Swapping side chains in a nanobody against a head decoration protein

The target is the head decoration protein from Eubacteriales, or possibly one domain of it: MKVEKGKLIKESLNILASEKFTAFTYTVPASKGEMVEGRKIVKAGTILPENDATAKGVLLDDVDVTNGDNLGALIEQGFILKDRLPIAPATEAITALKQITFK

The starting nanobody, numbered sequentially like the target, was: QVQLQESGGGLVQAGGSLRLSCAASGTSPPDGPHGWYRQAPGKEREFVAAINSRESGTYADSVKGRFTISRDNAKNTVYLQMNSLKPEDTAVYYCAVWHLRHGRMKYWEYWGQGTQVTVSS

The two are predicted to dock like this:
Amino acid sequence: MKVEKGKLIKESLNILASEKFTAFTYTVPASKGEMVEGRKIVKAGTILPENDATAKGVLLDDVDVTNGDNLGALIEQGFILKDRLPIAPATEAITALKQITFK
Amino acid sequence: QVQLQESGGGLVQAGGSLRLSCAASGTSPPDGPHGWYRQAPGKEREFVAAINSRESGTYADSVKGRFTISRDNAKNTVYLQMNSLKPEDTAVYYCAVWHLRHGRMKYWEYWGQGTQVTVSS
């Protein structure tokens, strides 16, 4: 992330192939978190609620769930770089996520 | 820009109720998610409840069944009805709002000043 003269630019597109996407707020369960340097984190790119036919979207940014469930943004439409995801999307998840193109 | 003003906090006995309000103002009213977080002394801020256009509300496990979040679009205000309050609910409650935009993703995270809720046993 690089800040240019009074403008904060947060790059949250590391899994996105395009800046064209939509997302919705999702309560990320703490049970999906992994310990990372003393914090419990659900990594960006995690398919939620499960990597299967029930998938509703792909997590946009890391979510800290150390203190329990927490809010995140779940991508529902857009273009995602599948090789950058922490776990490859299952065929059933790809089918369920009709508005996402995995490249 | 968005400005958030919380109100409705105070002192209440265990088992009682409070209704928090979060009025949003500014040049562009938020149409994204509204949420409530709380912070007790010596603890990190934690999620309480949120509401967006797709769901009636989502809640942390510790408040589910006791708290209800709602929105009045005409007043651009979000409410948190807190019933069956416990001493563990004592905290400063913060209203927050997110903006998600197409194209280059930018988060517009705005927080209120907080309102104290104290639940006595």

All structures and binding effects described here were predicted by computation rather than measured in a laboratory.

The first trial made the swaps Thr58→Val/Arg104→Glu/Tyr107→Lys in CDR2 and CDR3. The starting nanobody had no reliable pose, so the old residues had no contacts to assign. The variant scored level with it and was set aside. Lys107 formed a salt bridge with target Asp61, but Val58 and Glu104 only grazed the target, and the set brought no net benefit.

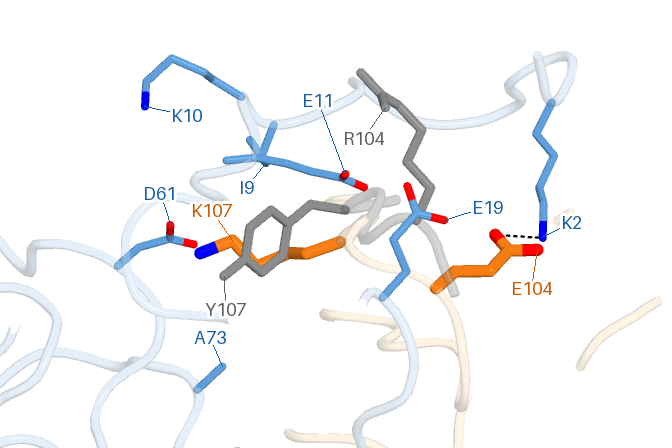
Tyr107→Lys and Arg104→Glu near target Glu19, Asp61 and Ala73, with old side chains gray, new ones orange and target residues blue. Dashes in these pictures mark polar contacts in a single prediction; a bond that most other predictions lack is treated as absent in the text.

The second trial applied Asn52→Gln/Gly103→Lys/Tyr107→Trp to the same unplaced CDR2 and CDR3 loops. The prediction hardly moved, and the starting sequence remained the working design. This variant also lacked a dependable pose, leaving no contacts to interpret.

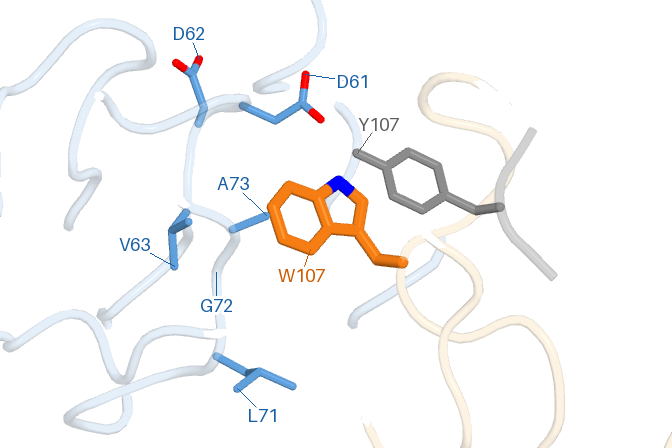
Tyr107→Trp near target Asp61, Leu71 and Ala73, with the old binder laid onto the new pose.

Next came Ala50→Tyr/Arg54→Asn/Met105→Leu, again at CDR2 and CDR3 positions without established partners. The variant scored below the working design and was dropped. With neither version settling on the target, the structures could not explain the loss.

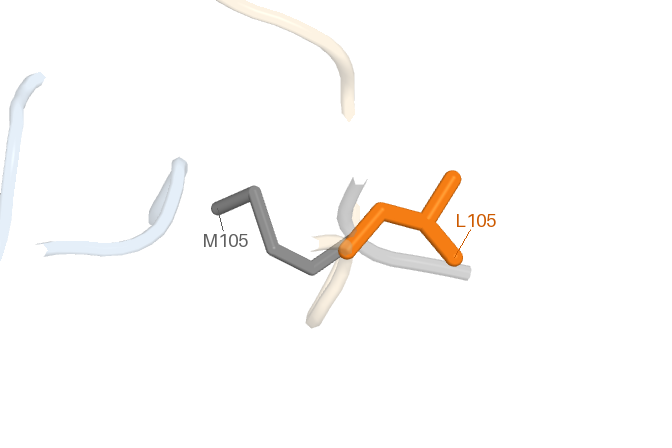
Met105→Leu, with the old binder laid onto the new pose and no target residue close enough to draw.

Leu100→Phe/Gly103→Tyr/Arg104→Thr changed three CDR3 residues whose contacts were likewise unknown. There was neither a predicted gain nor a loss, and the swaps were not kept. Phe100 lay against target Phe21 and Ala23, while Tyr103 and Thr104 merely brushed the region around target Glu19 and Phe21.

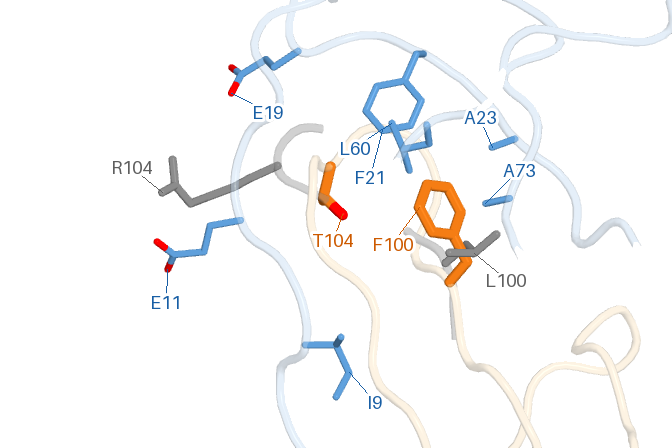
Leu100→Phe and Arg104→Thr near target Glu19, Phe21 and Ala23.

Met105→Arg was then tried alone, replacing a CDR3 methionine with no defined partner. The modelled interface improved, and this became the working design. Arg105 formed a salt bridge with target Asp61, hydrogen-bonded to target Asn14 and the Ser12 backbone, and rested against target Asn14, Leu16 and Leu60. Arginine probably suited this mixed surface because its hydrocarbon stem can cover leucines while its charged tip donates hydrogen bonds, which methionine cannot do.

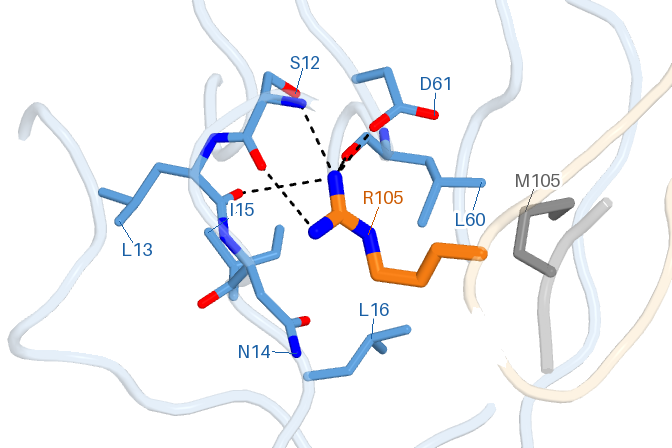
Met105→Arg among target Ser12, Asn14, Leu16, Leu60 and Asp61.

Ala50→Ile enlarged a CDR2 residue that now sat against target Leu71. The result was a large predicted loss, and alanine stayed. The variant no longer had a credible pose. A branched side chain may simply not fit there, a reading consistent with the earlier decline of the set containing Tyr50.

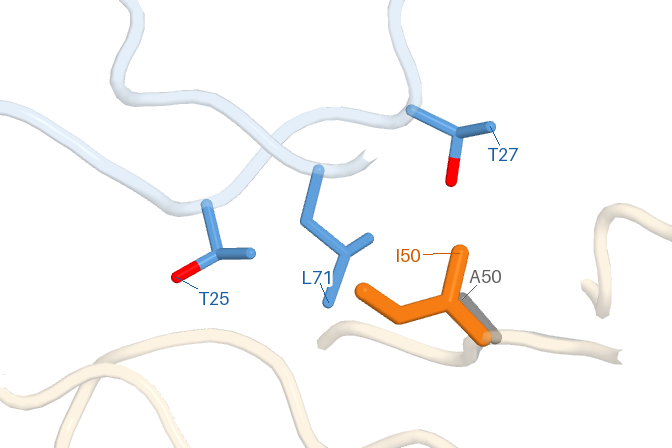
Ala50→Ile near target Thr25, Thr27 and Leu71, with the variant laid onto the earlier design's pose.

His102→Gln replaced a CDR3 histidine that leaned on target Thr22. The variant scored on a par with the working design and was not adopted. Gln102 kept that contact and added a hydrogen bond to the backbone of target Ala23, while binder Trp111 reached target Lys5. An added hydrogen bond can be worth little, since it often replaces one to water.

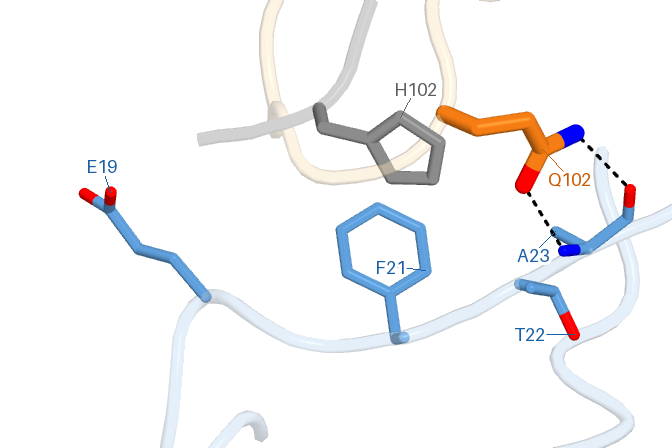
His102→Gln beside target Phe21, Thr22 and Ala23.

The same swap returned in Pro33→Ala/His102→Gln/Lys106→Arg. Pro33 in CDR1 had no consistent contact, His102 touched target Thr22, and Lys106 in CDR3 lay on target Leu8. This combination was predicted to bind far more tightly, and all three swaps were carried forward. Ala33 settled against target Thr25 and Leu71, Gln102 bonded to the target Ala23 backbone, and Arg106 only skimmed Leu8. Binder Trp98 gained Thr25, while binder Tyr37 and Ala50 left Leu71. Since Gln102 alone had been neutral, the gain probably needed at least one of the other swaps. Removing the rigid proline may have let CDR1 approach the target strands, though no variant isolated that effect.

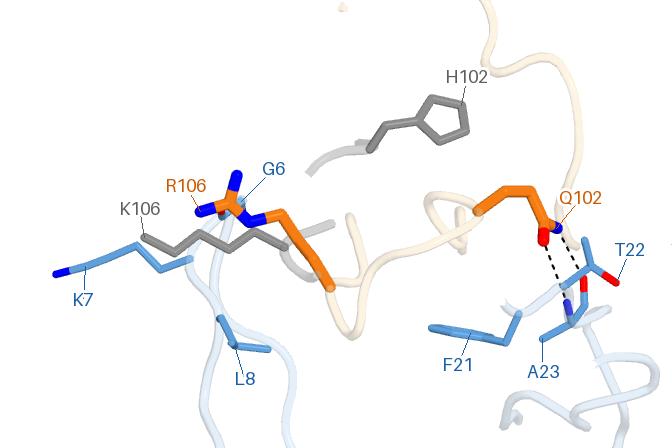
His102→Gln and Lys106→Arg near target Leu8, Thr22 and Ala23, with the old binder laid onto the new pose.

In Arg54→Ser/Glu55→Asp/Gly103→Ile, the outgoing arginine lay on target Phe24 and formed a salt bridge with target Glu76, whereas Glu55 and Gly103 made only glancing contacts. The modelled interface deteriorated sharply, and the set was rejected. Ser54 and Asp55 held no lasting contact, Ile103 grazed target Glu19, and binder Leu100 lost target Ala73. The likeliest cause was the short, neutral serine, which replaced neither of arginine's interactions.

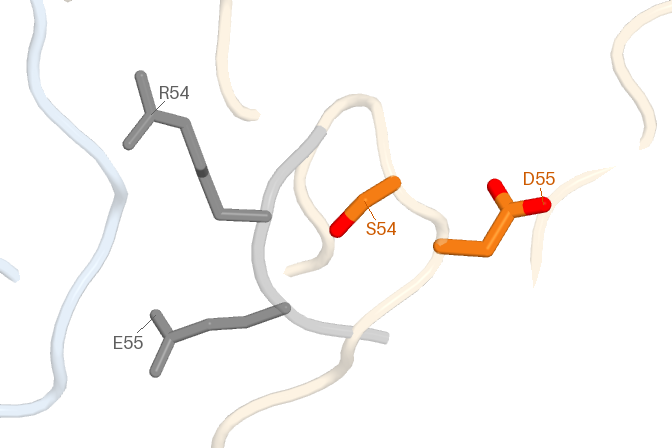
Arg54→Ser and Glu55→Asp, with the old binder laid onto the new pose and no target residue close enough to draw.

Ala33→Phe/Arg54→His/Leu100→Val altered one residue in each CDR. On the target, Ala33 had touched Thr25 and Leu71, Arg54 had held Phe24 and Glu76, and Leu100 had covered Ala23 and Ala73. The swaps were predicted to destabilize the complex greatly and were discarded. Phe33 reached no new partners, His54 disengaged, and the shorter Val100 kept only Ala73. Binder Trp98 and Glu109 also lost contacts. Crowding at position 33 and lost reach at 54 and 100 could all have contributed.

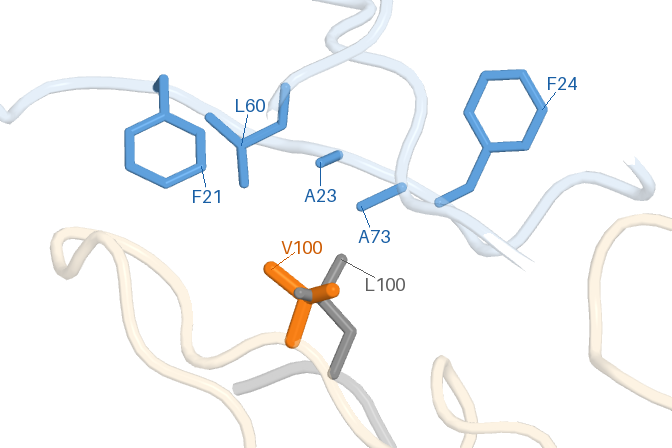
Leu100→Val near target Ala23, Phe24 and Ala73.

Arg54→Gln changed only the residue spanning target Phe24 and Glu76. The variant was predicted to bind more weakly, so arginine was retained. Gln54 still lay on Phe24 but could not form the salt bridge. Binder Trp98 and Tyr107 also lost contacts, although Ala50 regained target Leu71. This single swap suggested that packing on Phe24 was insufficient without a positive charge facing Glu76.

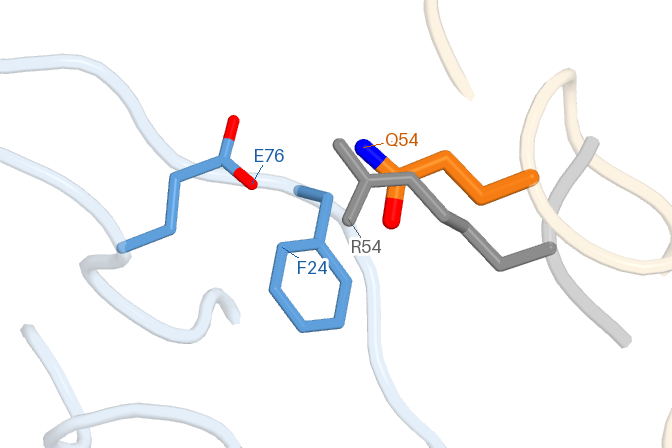
Arg54→Gln beside target Phe24 and Glu76.

The following trial was Tyr59→Met/Trp98→Tyr/Arg105→Tyr. Tyr59 in CDR2 grazed target Asp69, Trp98 in CDR3 spread over target Met1, Thr25 and Leu71 to Ala73, and Arg105 held its site around target Asn14 and Asp61. The variant scored about the same, leaving the working design in place. The pose shifted, with Met59 out of contact and Tyr98 keeping Thr25, Leu71 and Gly72. Tyr105 moved onto a patch including target Leu13, Leu16 and Phe21 and bonded to the target Ser18 backbone. These contacts, with new backbone hydrogen bonds from binder Asp31 and Phe47, may have offset the lost salt bridge.

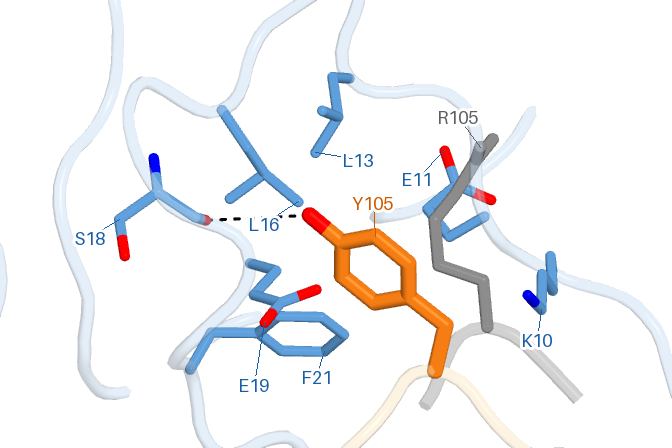
Arg105→Tyr among target Leu13, Leu16, Ser18 and Phe21.

Trp98→Phe/Tyr107→Leu/Glu109→Ser trimmed three CDR3 side chains. Besides the broad footprint of Trp98, Tyr107 touched target Val3, Leu60, Asp61 and Ala73 and hydrogen-bonded to that aspartate, while Glu109 touched Val3. A predicted gain followed, making this the working design. Phe98 and Leu107 converged on target Leu71, Leu107 also covered target Gly72, and Ser109 was free. Binder Phe47 left Leu71 but formed a backbone hydrogen bond with target Asn67, and the binder's Asp61 no longer sat close to the like-charged target Asp69. The smaller side chains made fewer contacts, so the benefit may have come from better seating and less repulsion.

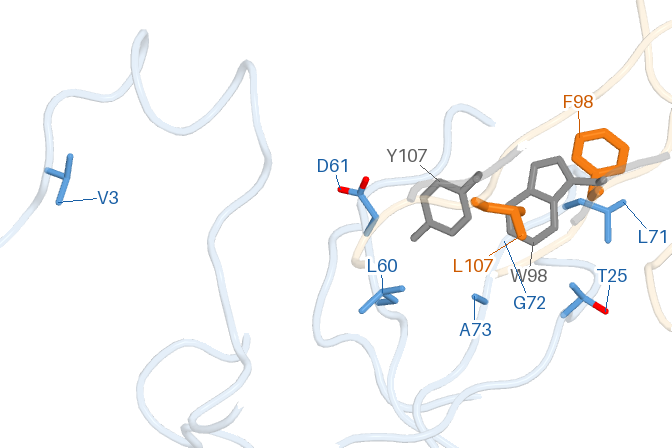
Tyr107→Leu and Trp98→Phe near target Asp61, Leu71 and Gly72.

With Asn52→Gln/Thr58→Asn/Arg104→Leu, the main contact involved was the hydrogen bond and packing of Thr58 with target Thr27. Asn52 only skimmed target Thr25 to Thr27, and Arg104 brushed target Phe21 and Leu60. The modelled interface was essentially unchanged in quality, and the swaps were left behind. Asn58 kept the packing without the hydrogen bond, and Gln52 and Leu104 stayed peripheral. A new salt bridge from binder Glu55 to target Lys56 may have compensated.

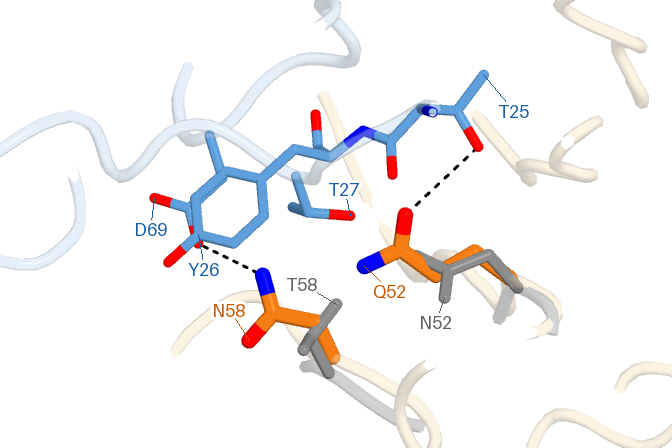
Asn52→Gln and Thr58→Asn near target Thr25, Tyr26, Thr27 and Asp69.

Glu55→Ser/Leu100→Ile/Gly103→Arg came next. By then Glu55 rested on target Tyr26, Leu100 touched target Ala23 and Leu60, and Gly103 grazed target Glu19 and Phe21. The variant scored above the working design and replaced it. Ser55 and Arg103 had no persistent partners, but Ile100 fitted against target Ala23, Phe24, Thr25 and Ala73. Binder Tyr37 and Asn52 gained hydrogen bonds to the backbones of target Leu71 and Thr25, respectively. Binder Phe47 traded its Asn67 bond for packing on Leu71, which Ala33 left. Isoleucine's branching may have matched the strand surface better, although the credit belongs to the set.

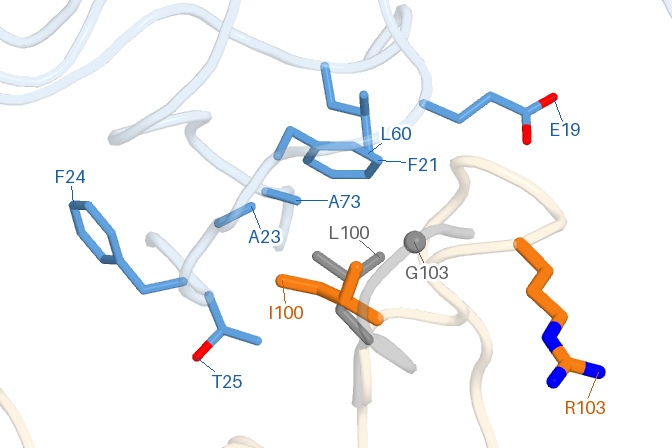
Leu100→Ile and Gly103→Arg near target Phe21, Ala23, Phe24, Thr25 and Ala73.

Arg54→Tyr/Arg105→Ser/Leu107→Val replaced residues that engaged, in order, target Phe24 and Glu76, target Asn14 and Leu16, and target Leu71 and Gly72. The variant scored far below the working design and was abandoned. In a shifted pose, Tyr54 kept Phe24 without the salt bridge, Ser105 touched target Phe21 instead of its former partners, and Val107 fell out of contact. The binder's Asp61 again approached target Asp69. Losing charge at 54 and length at 105 and 107 plausibly loosened several anchors at once.

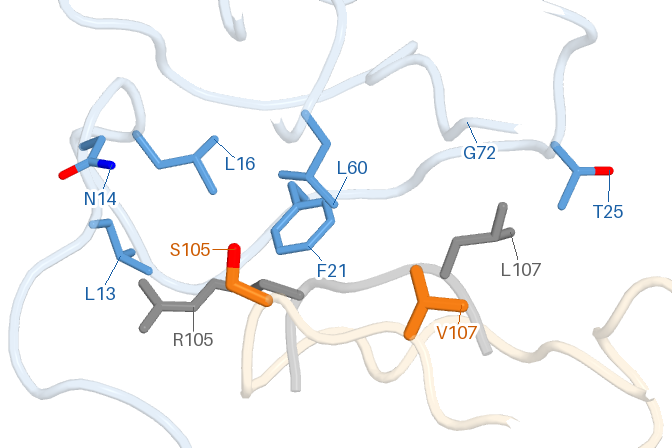
Arg105→Ser and Leu107→Val near target Asn14, Leu16, Phe21 and Gly72.

Ala33→Tyr/Thr58→Tyr/Tyr59→His changed the residues touching target Thr25, bonding to target Thr27 and grazing target Asp69, respectively. The variant was predicted to bind much more weakly and was not kept. Tyr33 added target Phe24 and a hydrogen bond to the Thr25 backbone, Tyr58 bonded to Asp69, and His59 made no stable contact. However, binder Asn52 lost its bonds to Thr25, and binder Tyr37 lost its bond to target Leu71. The bulky rings may have made their own contacts at the expense of a closer overall fit.

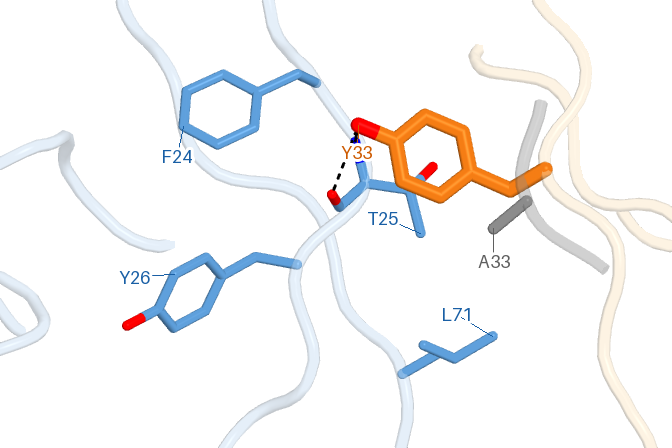
Ala33→Tyr near target Phe24, Thr25, Tyr26 and Leu71.

Gln102→Phe replaced a residue that now lay on target Phe21 and hydrogen-bonded to its backbone. It was predicted neither to stabilize nor to destabilize the complex appreciably, and glutamine remained. Phe102 spread across target Phe21, Thr22 and Ala23, apparently trading the hydrogen bond for packing of similar value.

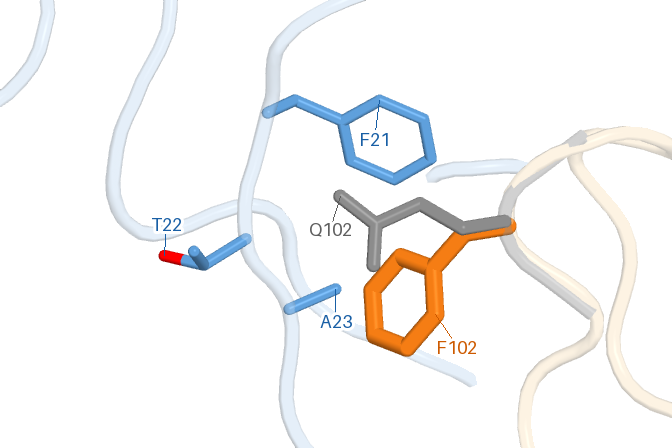
Gln102→Phe beside target Phe21, Thr22 and Ala23.

In Gly32→Asn/Leu107→Asn/Trp108→Leu, Gly32 had brushed target Thr25, Leu107 had covered target Leu71 and Gly72, and Trp108 had no regular partner. The modelled interface deteriorated severely, and the working design stood. Asn32 and Leu108 were out of contact, and Asn107 only skimmed target Leu60, Asp61 and Ala73. Binder Tyr37 and Gln102 lost their hydrogen bonds to the target backbone, despite some contacts regained elsewhere. Polar asparagine was probably a poor substitute beside Leu71, though the other swaps could have disturbed the loops' shapes.

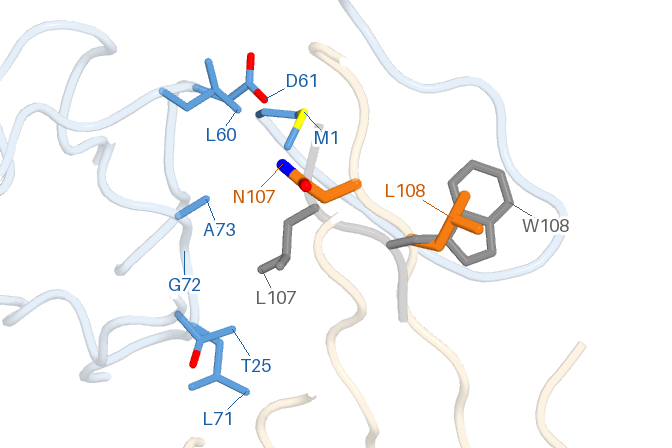
Leu107→Asn and Trp108→Leu near target Leu60, Asp61, Leu71 and Gly72.

The best design overall was the one completed by Glu55→Ser/Leu100→Ile/Gly103→Arg. It also carried Met105→Arg, Pro33→Ala/His102→Gln/Lys106→Arg and Trp98→Phe/Tyr107→Leu/Glu109→Ser. It scored far above the start and had a confidently predicted interface.

Its sequence was: QVQLQESGGGLVQAGGSLRLSCAASGTSPPDGAHGWYRQAPGKEREFVAAINSRSSGTYADSVKGRFTISRDNAKNTVYLQMNSLKPEDTAVYYCAVFHIRQRRRRLWSYWGQGTQVTVSS

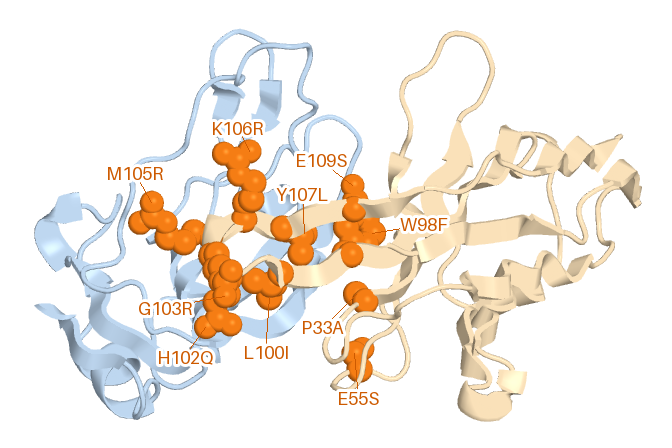
The final complex, with the target pale blue, the binder pale orange and side chains that differ from the start as orange spheres.

Against this target, the predictions favor a snug hydrophobic center on the strands bearing Ala23 to Thr27 and Leu71 to Ala73. In the final model, binder Phe47, Phe98 and Leu107 gathered around Leu71, Ile100 bridged the two strands, and Ala33 lay on Thr25. Polar binder residues surrounded them, with Asn52 and Thr58 bonding to target Thr25 and Thr27, framework Tyr37 to target Asn70 and the Leu71 backbone, and framework Glu44 to target Arg39 and Asn67.

At the edges, the predictions favor arginine at binder position 54, where it can both cover target Phe24 and pair with Glu76. They also favor a long side chain at 105 that reaches target Leu16 and can donate a hydrogen bond. Arginine helped there on its own, and tyrosine was tolerated within one set. Position 102 accepted histidine, glutamine or phenylalanine.

The clearest things to avoid, judging by single swaps, are bulk at binder position 50 and loss of the positive charge at 54. Combined swaps also argue, less directly, against aromatic rings at 33, short or polar replacements for Leu107, and poses that bring the binder's Asp61 near target Asp69.